Researcher: The surface this minibinder covers is an exposed strand, flanked by helices, on a Tll0287-like domain-containing protein from Marinobacter.

The target sequence is MAKTIITTAALFSILSMPAMAQSPAQPTEELVTEARSMVKAFSGSLKEALQAAIKEGGLTNGIGVCNTVAPEIAANNSNDEWTISRTSLRVRNPDNAPTDWQAMQLHAMDKQPVKNGKPVEVWQVSEASGQPAFRYMSAIPTQKLCLGCHGKSIDREVKAKLSELYPEDEATGFSEGDLRGAFVVTRQSPEP

The 87-residue starting binder is MLRVEVTAPKEELAAQVREAVEEAERRGEPELVIEFRDENDPFSLYMPALRIIARREPDGYPVVDLQGWSAPPVDDPAFKEALRVLR

Structure prediction before any mutation:
């Protein structure tokens, strides 16, 4: 139905779309706004899933459910154009190991994960081939509620579950406010 | 390539970018890299508040790579002004 309608108005709409790249400052605002929205949605879904699992069967159930569910939530919040994931200098899931660029940002964030009451953010817009057109990271500070699984004093039962599901786990010994990791959002360059 | 490191209050960034562009033009440099560290922000010791990569074109040095942290360029007038120099 819509594909059979050709009007002069459609030609004006096509002509009003810029064919050339805008200055990086203009698209940066829109891209950062989208990345922040994706982080909010993703972190909300993770928190909801974790809280439900802990309510059902405690911290050990939380670890088990998040082991299987967190990758699904990341995939469900991603598409062909935009991806969201997590990374850390001290990973629980080794699949979250950082790239070189991500590691550089994490090292800087580790000095101060929160500034003016907000997680530190890093963004990059690039026209260079071979990398995403846009990359974004937002620090994840360790909250008091996370210390049952990431803290310095972890119950024997929780340690056993972590060892079962994450034999290469590096993500313990945190204090409140330490950098746990970062959310990562990327956008692919449009194909020519 | 001309590489310039700017450690200054962010309000001086636009002036420093103008100077860097003029110098890059005088030298005929194909690429300009500016790393800005806001002296009033201790976090700048760990990561430039703004890193700009610009490539020479007939009419100037348009930005081809831009990286920053915390405040996006559109939220900060000093960064907006600096980026206008490179348009």
């Amino acid at each position: 139905m819509a594909k059979t309608i050709i009007t002069t108005a459609a030609l004006f709409s096509i002509l009003s779309m810029p064919a050339m790249a805008q200055s990086p400052a203009q698209p940066t605002e829109e891209l950062v706004t989208e990345a922040r929205s994706m982080v909010k949605a993703f972190s909300g879904s993770l928190k909801e899933a974790l809280q439900a699992a802990i309510k059902e069967g405690g911290l050990t159930n939380g670890i088990g459910v998040c082991n299987t569910v967190a990758p699904e939530i990341a995939a469900n919040n991603s598409n062909d154009e935009w991806t969201i994931s997590r990374t850390s200098l001290r990973v629980r899931n080794p699949d979250n190991a950082p790239t070189d660029w991500q590691a550089m940002q994490l090292h800087a964030m580790d000095k101060q994960p929160v500034k003016n009451g907000k997680p530190v953010e890093v963004w990059q817009v690039s026209e260079a081939s071979g990398q995403p057109a846009f990359r974004y990271m937002s620090a994840i500070p360790t909250q008091k509620l996370c210390l049952g699984c990431h803290g310095k004093s972890i119950d024997r039962e929780v340690k056993a579950k972590l060892s079962e599901l994450y034999p290469e786990d590096e993500a313990t010994g945190f204090s409140e406010g330490d950098l746990r990791g970062a959310f990562v959002v990327t956008r692919q360059s449009p194909e020519p | 390539m001309l590489r310039v490191e700017v450690t200054a209050p962010k309000e001086e960034l636009a002036a420093q970018v103008r100077e860097a562009v003029e110098e890059a033009e005088r030298r005929g440099e194909p690429e300009l890299v500016i790393e800005f560290r806001d002296e009033n922000d201790p976090f700048s010791l760990y990561m430039p508040a703004l890193r700009i990569i610009a490539r020479r074109e007939p009419d100037g040095y348009p930005v081809v790579d831009l990286q920053g942290w915390s405040a996006p360029p559109v939220d900060d007038p000093a960064f907006k002004e600096a980026l206008r120099v490179l348009r």

How do they meet?

Modeller: Binder strand 4 and the following loop pair with the target strand, E121 to E127, through backbone hydrogen bonds. Alongside, binder helix 2 rests against target A108, K111 and Q112. Every structure and binding effect we discuss is computed, not measured. Each candidate is compared with the parent sequence, the best design up to that point.

Researcher: What does the swap L66K do in binder strand 4?

Modeller: L66 lies against target W123 and shares a backbone hydrogen bond with target V125. Lysine brings a large predicted loss, and no reliable bound arrangement emerges. A charged group is probably a poor substitute for leucine beside the tryptophan ring.

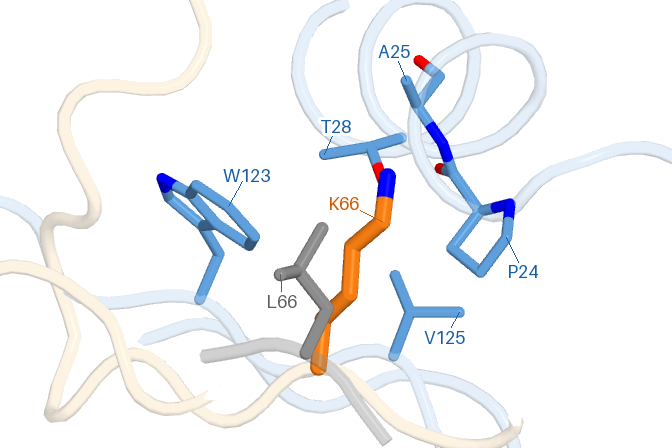
L66K overlaid on the parent pose near target T28, W123 and V125, with the old side chain gray, the new one orange and target residues blue. In every panel, a dashed line is a polar contact in that particular model; only those that persist from model to model count as bonds in the text.

Researcher: And S70M, in the loop after that strand?

Modeller: The backbone of S70 bonds to that of target E121. Predicted affinity is far lower with methionine, and the binder's placement becomes uncertain. The longer side chain may not fit where the strand pairing ends.

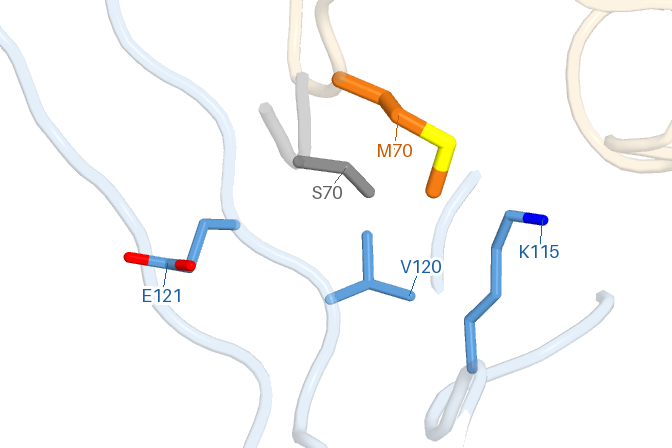
S70M overlaid on the parent pose, with target K115, V120 and E121.

Researcher: What about L66K together with Q67A?

Modeller: Next to the leucine on target W123, binder Q67 hydrogen-bonds to target W101 and touches V122 and Q124. The pair gives a predicted loss. K66 keeps the backbone bond, lies along target W123 and V125 and hydrogen-bonds to T28, while A67 reaches only target Q124. Losing leucine may again be costly, but the contacts don't explain why this candidate suffers less than L66K alone.

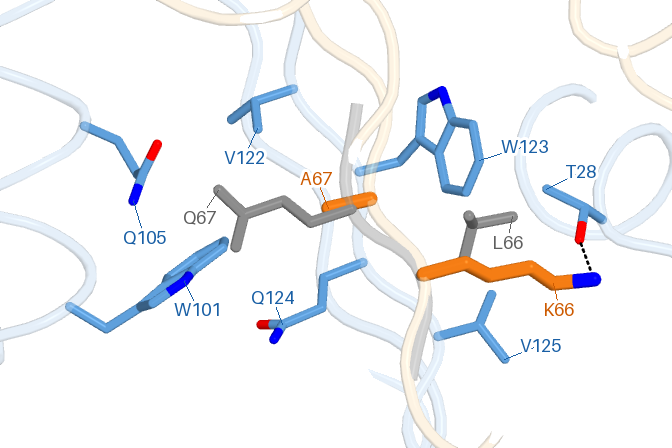
L66K and Q67A among target T28, W101, W123, Q124 and V125.

Researcher: How does Y46I with L50R fare?

Modeller: Y46, in binder helix 2, rests on target A108 and K111, and L50, in strand 3, meets target W123. The predicted loss is large, with no dependable complex to inspect. Either swap could disrupt nonpolar packing, and their effects can't be separated.

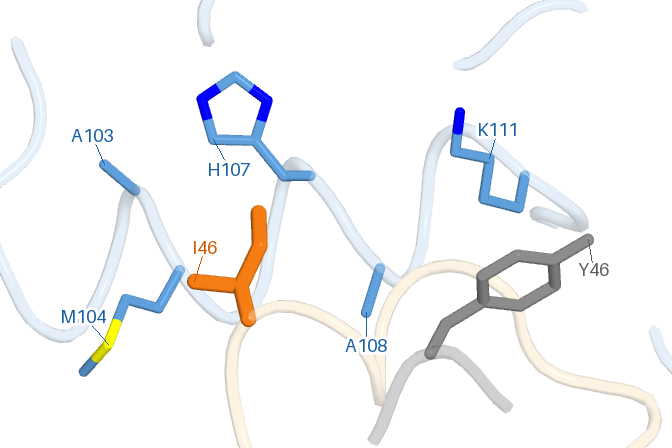
Y46I overlaid on the parent pose, near target H107, A108 and K111.

Researcher: Suppose the swaps are M47A and V64T.

Modeller: Binder loop residue M47 grazes target Q105 and A108, while V64 in strand 4 pairs its backbone with target E127. This candidate has much lower predicted affinity and no trustworthy pose. Shortening the methionine or making the strand more polar might be responsible.

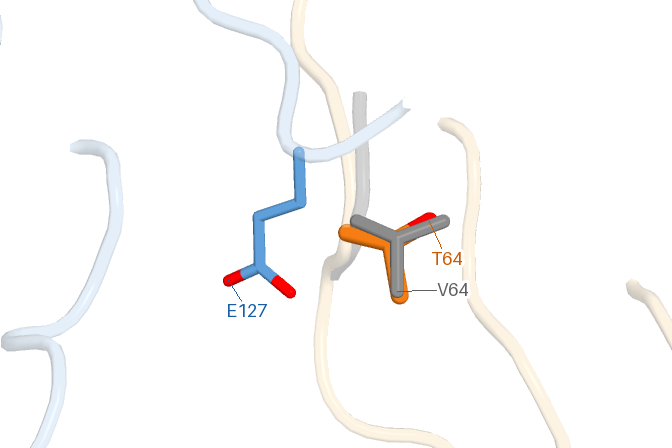
V64T overlaid on the parent pose beside target E127.

Researcher: What happens with P62R?

Modeller: P62 sits in binder strand 4 without any lasting target contact. The result is a large predicted gain, and this candidate becomes the parent sequence. R62 forms a salt bridge with target E127, as does binder R55, and V64 now packs against the same glutamate. Binder W69 gains a hydrogen bond to target Q105, while Q67 loses its bond to target W101. Charge pairing is the likely benefit, and removing a proline may also make the strand more regular.

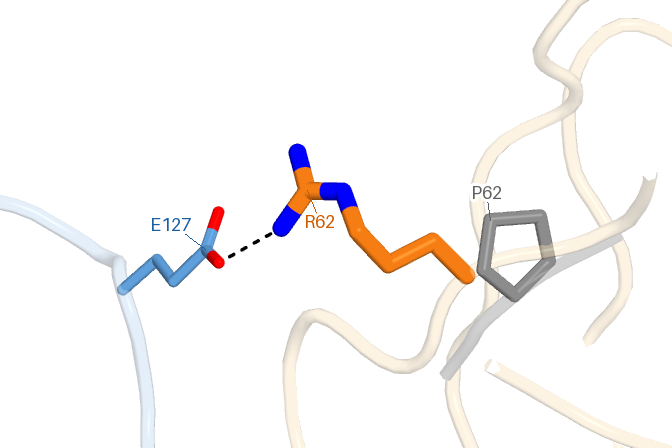
P62R beside target E127.

Researcher: On that parent, what do W69L and V74R do?

Modeller: W69, in strand 4, touches target V122 as well as bonding to Q105. Binder loop residue V74 nestles among target T28, E29, V32 and W123. Predicted affinity is far lower, and the binder cannot be placed with confidence. Arginine may be too large and polar for the valine's niche, though W69L could contribute.

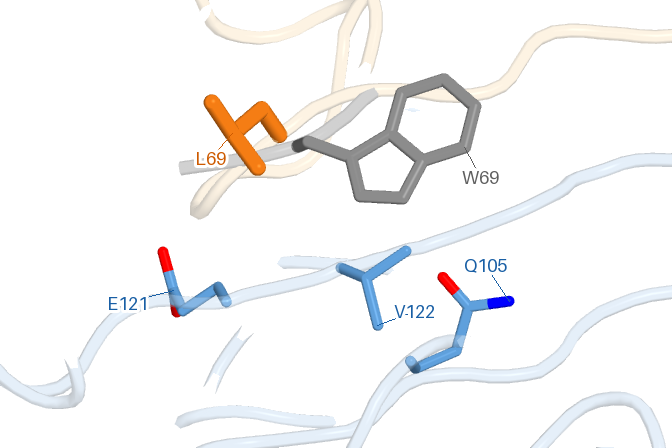
W69L overlaid on the parent pose, with target Q105, E121 and V122.

Researcher: And L66Y combined with P73W?

Modeller: Both L66 and the binder's loop proline lean on target W123. Replacing them produces a large predicted loss. Y66 keeps the backbone bond, touches target T28, W123 and V125 and hydrogen-bonds to T28, and binder Q67 regains target W101. W73, however, finds no stable contact. The bigger rings may fit poorly around the target tryptophan.

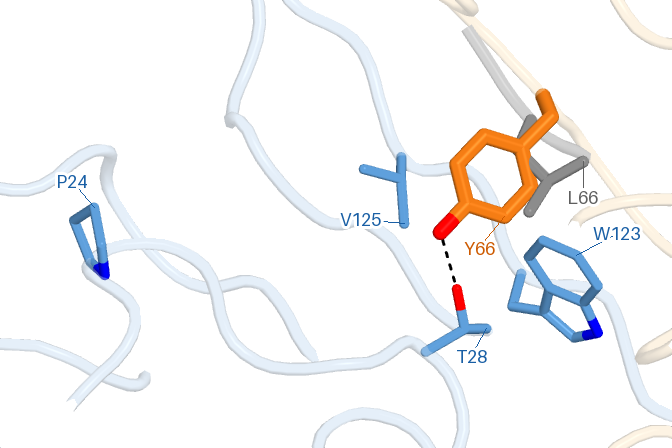
L66Y with target P24, T28, W123 and V125.

Researcher: What about V74K alone?

Modeller: This is the valine tucked between target T28, E29, V32 and W123. A large predicted loss follows, leaving no credible bound structure. Although target E29 offers an opposite charge, the niche seems to prefer a compact nonpolar side chain, which also fits the candidate containing V74R.

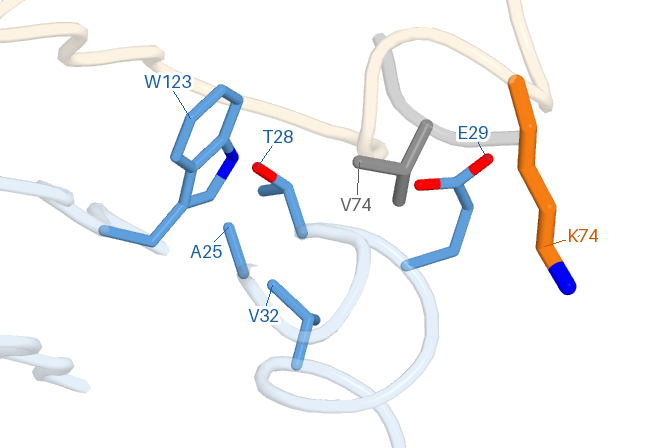
V74K among target T28, E29, V32 and W123.

Researcher: And L66Y by itself?

Modeller: Leucine's packing on target W123 is at stake again, now with binder P73 retained. Predicted affinity is lower. Tyrosine keeps the strand pairing, touches target P24, T28, W123 and V125, and hydrogen-bonds to T28 and the P24 backbone. Those extra contacts may not repay the cost of accommodating a larger, more polar group. The loss is smaller than with P73W included, suggesting that the proline swap does harm of its own.

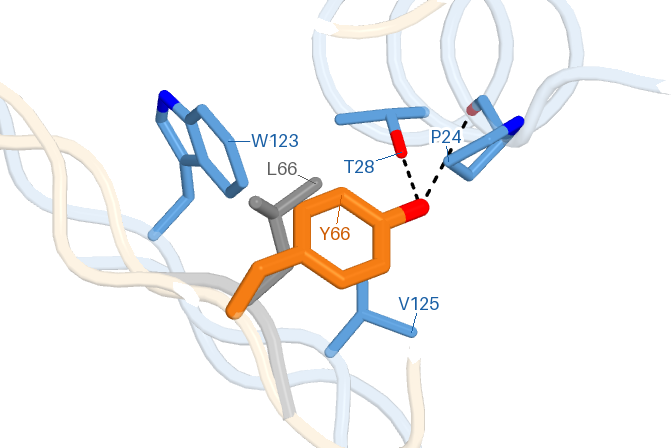
L66Y near target P24, T28, W123 and V125, with the old binder overlaid on the new pose.

Researcher: How about L66H with R84Q?

Modeller: L66 has its usual contacts with target W123 and V125, and R84, in binder helix 3, only brushes target S23. The pair shows a large predicted loss, with the binding geometry unresolved. Polar histidine is the likelier cause, given the other swaps at 66, but R84Q isn't ruled out.

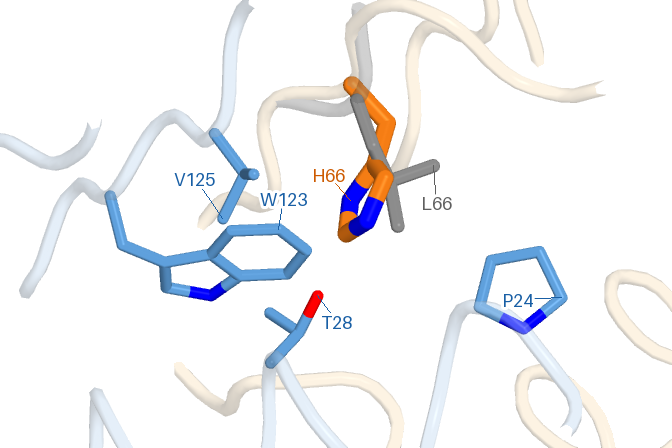
L66H overlaid on the parent pose, near target T28, W123 and V125.

Researcher: What comes of E39R and W69N?

Modeller: E39 is in a binder loop with no persistent target contact, while W69 engages target Q105 and V122. Predicted affinity is higher, so both swaps join P62R in the parent sequence. N69 still touches target V122 but lacks the Q105 bond. Binder M47 now reaches V122 too, and Q67 bonds to target W101 again. R39 has no steady partner. A smaller residue at 69 may let its neighbours settle, or the charge reversal may act at a distance, so neither swap can take the credit alone.

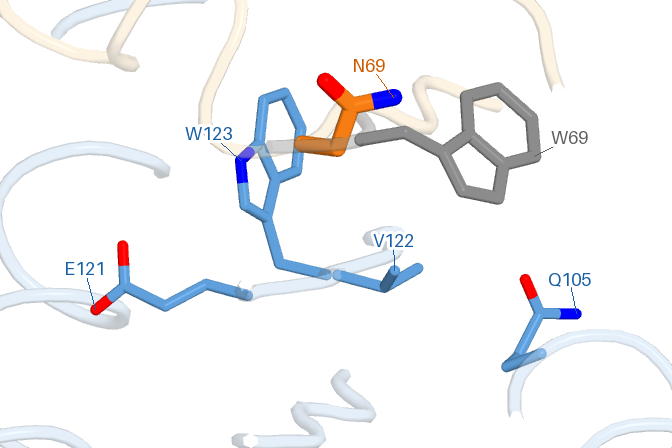
W69N with target Q105, E121, V122 and W123.

Researcher: What do R51W and L83R do?

Modeller: R51, in binder strand 3, skims target Q124, and L83, in helix 3, sits against target A25. Together the swaps give a predicted loss. Neither new residue holds a target contact, and the binder shifts: Q67 gains target V122, while F43 leaves target A108 and V63 leaves target P24. Losing the leucine's nonpolar contact may contribute, as may the bulk of tryptophan.

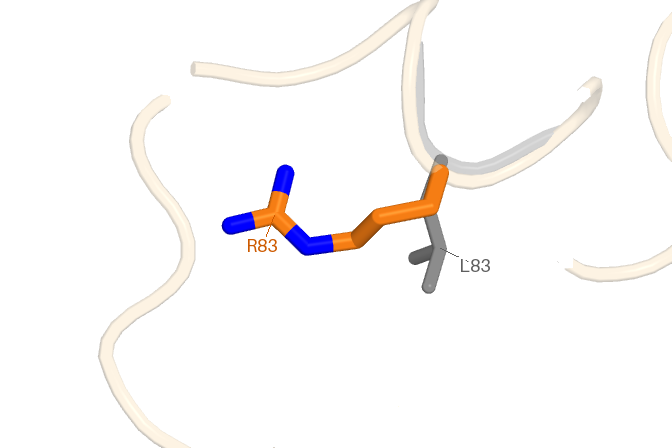
L83R, with the old binder overlaid on the new pose.

Researcher: And Y46D with R87F?

Modeller: Y46 covers target A108 and K111, while R87, at the binder's tail, hardly reaches target P24. Here predicted affinity is much lower. D46 touches target K111 and forms a salt bridge with it but gives up A108, and F87 rests on target P24. The salt bridge probably cannot replace the tyrosine's broad packing, although the tail swap may matter too.

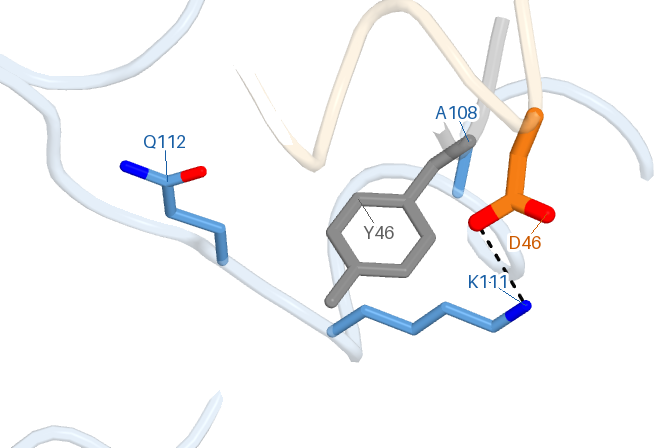
Y46D beside target A108, K111 and Q112.

Researcher: What about A71I and R87E?

Modeller: Both are binder loop positions with marginal contacts, A71 to target K115 and R87 to target P24. The outcome is a large predicted loss. I71 makes no consistent contact, and E87 meets target S23. Binder D65 gains packing on target Q124, while M47 loses target A108. These modest changes don't explain so large an effect.

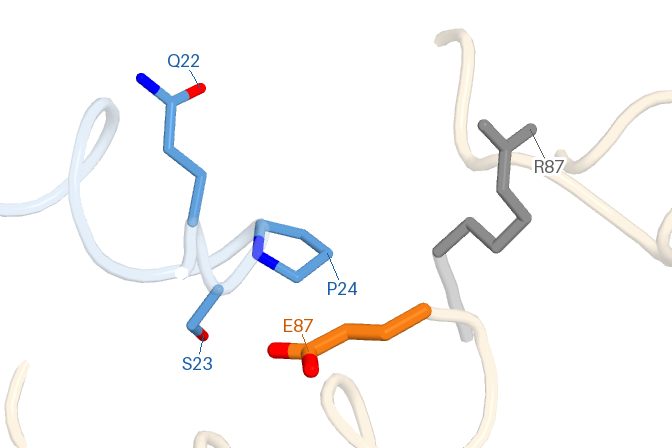
R87E near target Q22, S23 and P24.

Researcher: How does Y46E with R87Y compare?

Modeller: Again the old tyrosine lies on target A108 and K111, and the arginine grazes target P24. Predicted affinity is lower than for the parent sequence. E46 touches both of the tyrosine's partners and Y87 lies against target P24, but binder R55 loses its salt bridge to target E127, and Q67 its bond to target W101. An acidic side chain may again be a poor stand-in for the ring, though neither swap is isolated.

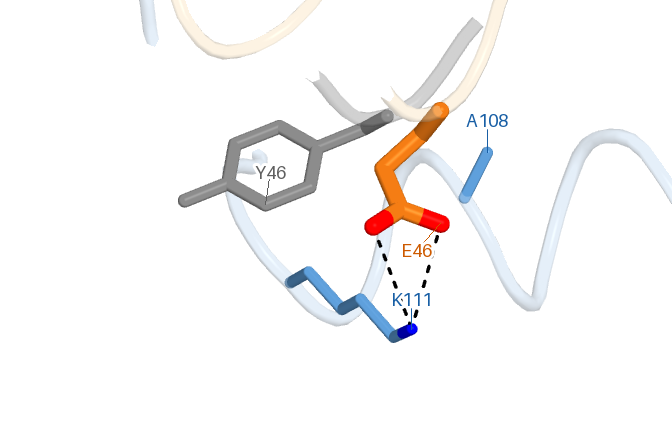
Y46E beside target A108 and K111, with the old binder overlaid on the new pose.

Researcher: Which candidate ranks highest overall?

Modeller: The one carrying E39R, P62R and W69N. Its predicted affinity is far higher than the starting binder's, and its interface is modelled with confidence.

Its sequence is MLRVEVTAPKEELAAQVREAVEEAERRGEPELVIEFRDRNDPFSLYMPALRIIARREPDGYRVVDLQGNSAPPVDDPAFKEALRVLR

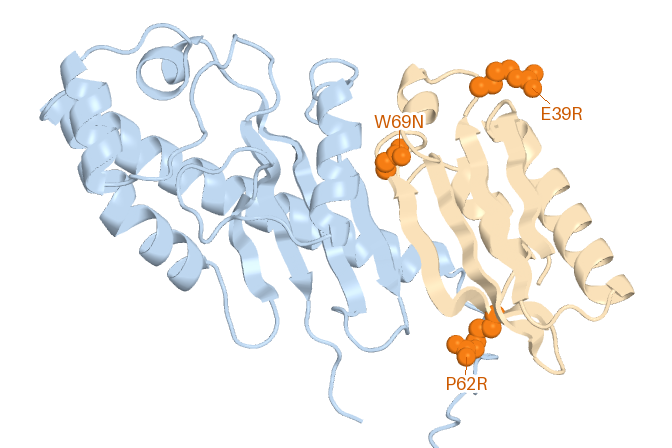
The whole final complex, with the target pale blue, the binder pale orange and the side chains from E39R, P62R and W69N as orange spheres.

Researcher: So what does this target want from a binder?

Modeller: The predictions favor a paired strand, with the backbones of binder V64, L66, G68 and S70 bonded to target E127, V125, W123 and E121. They also favor positive charge beside target E127, where arginine at binder position 62 gives the clearest predicted gain. Around target W123 they prefer modest nonpolar side chains, namely binder L66 and V74, and probably P73. Position 70 does better with small serine than with methionine.

Evidence from paired swaps is less direct, but it supports keeping binder Y46 aromatic and L50 and L83 nonpolar, and it shows that asparagine can serve at 69 alongside R39. The best model also keeps binder F43 against target V120, D41 paired with target K115, and hydrogen bonds from binder D65 and Q67.

The swaps to avoid are those that put charge or polar bulk into the nonpolar contacts. Even where such candidates add a hydrogen bond or salt bridge, their predicted affinity is lower.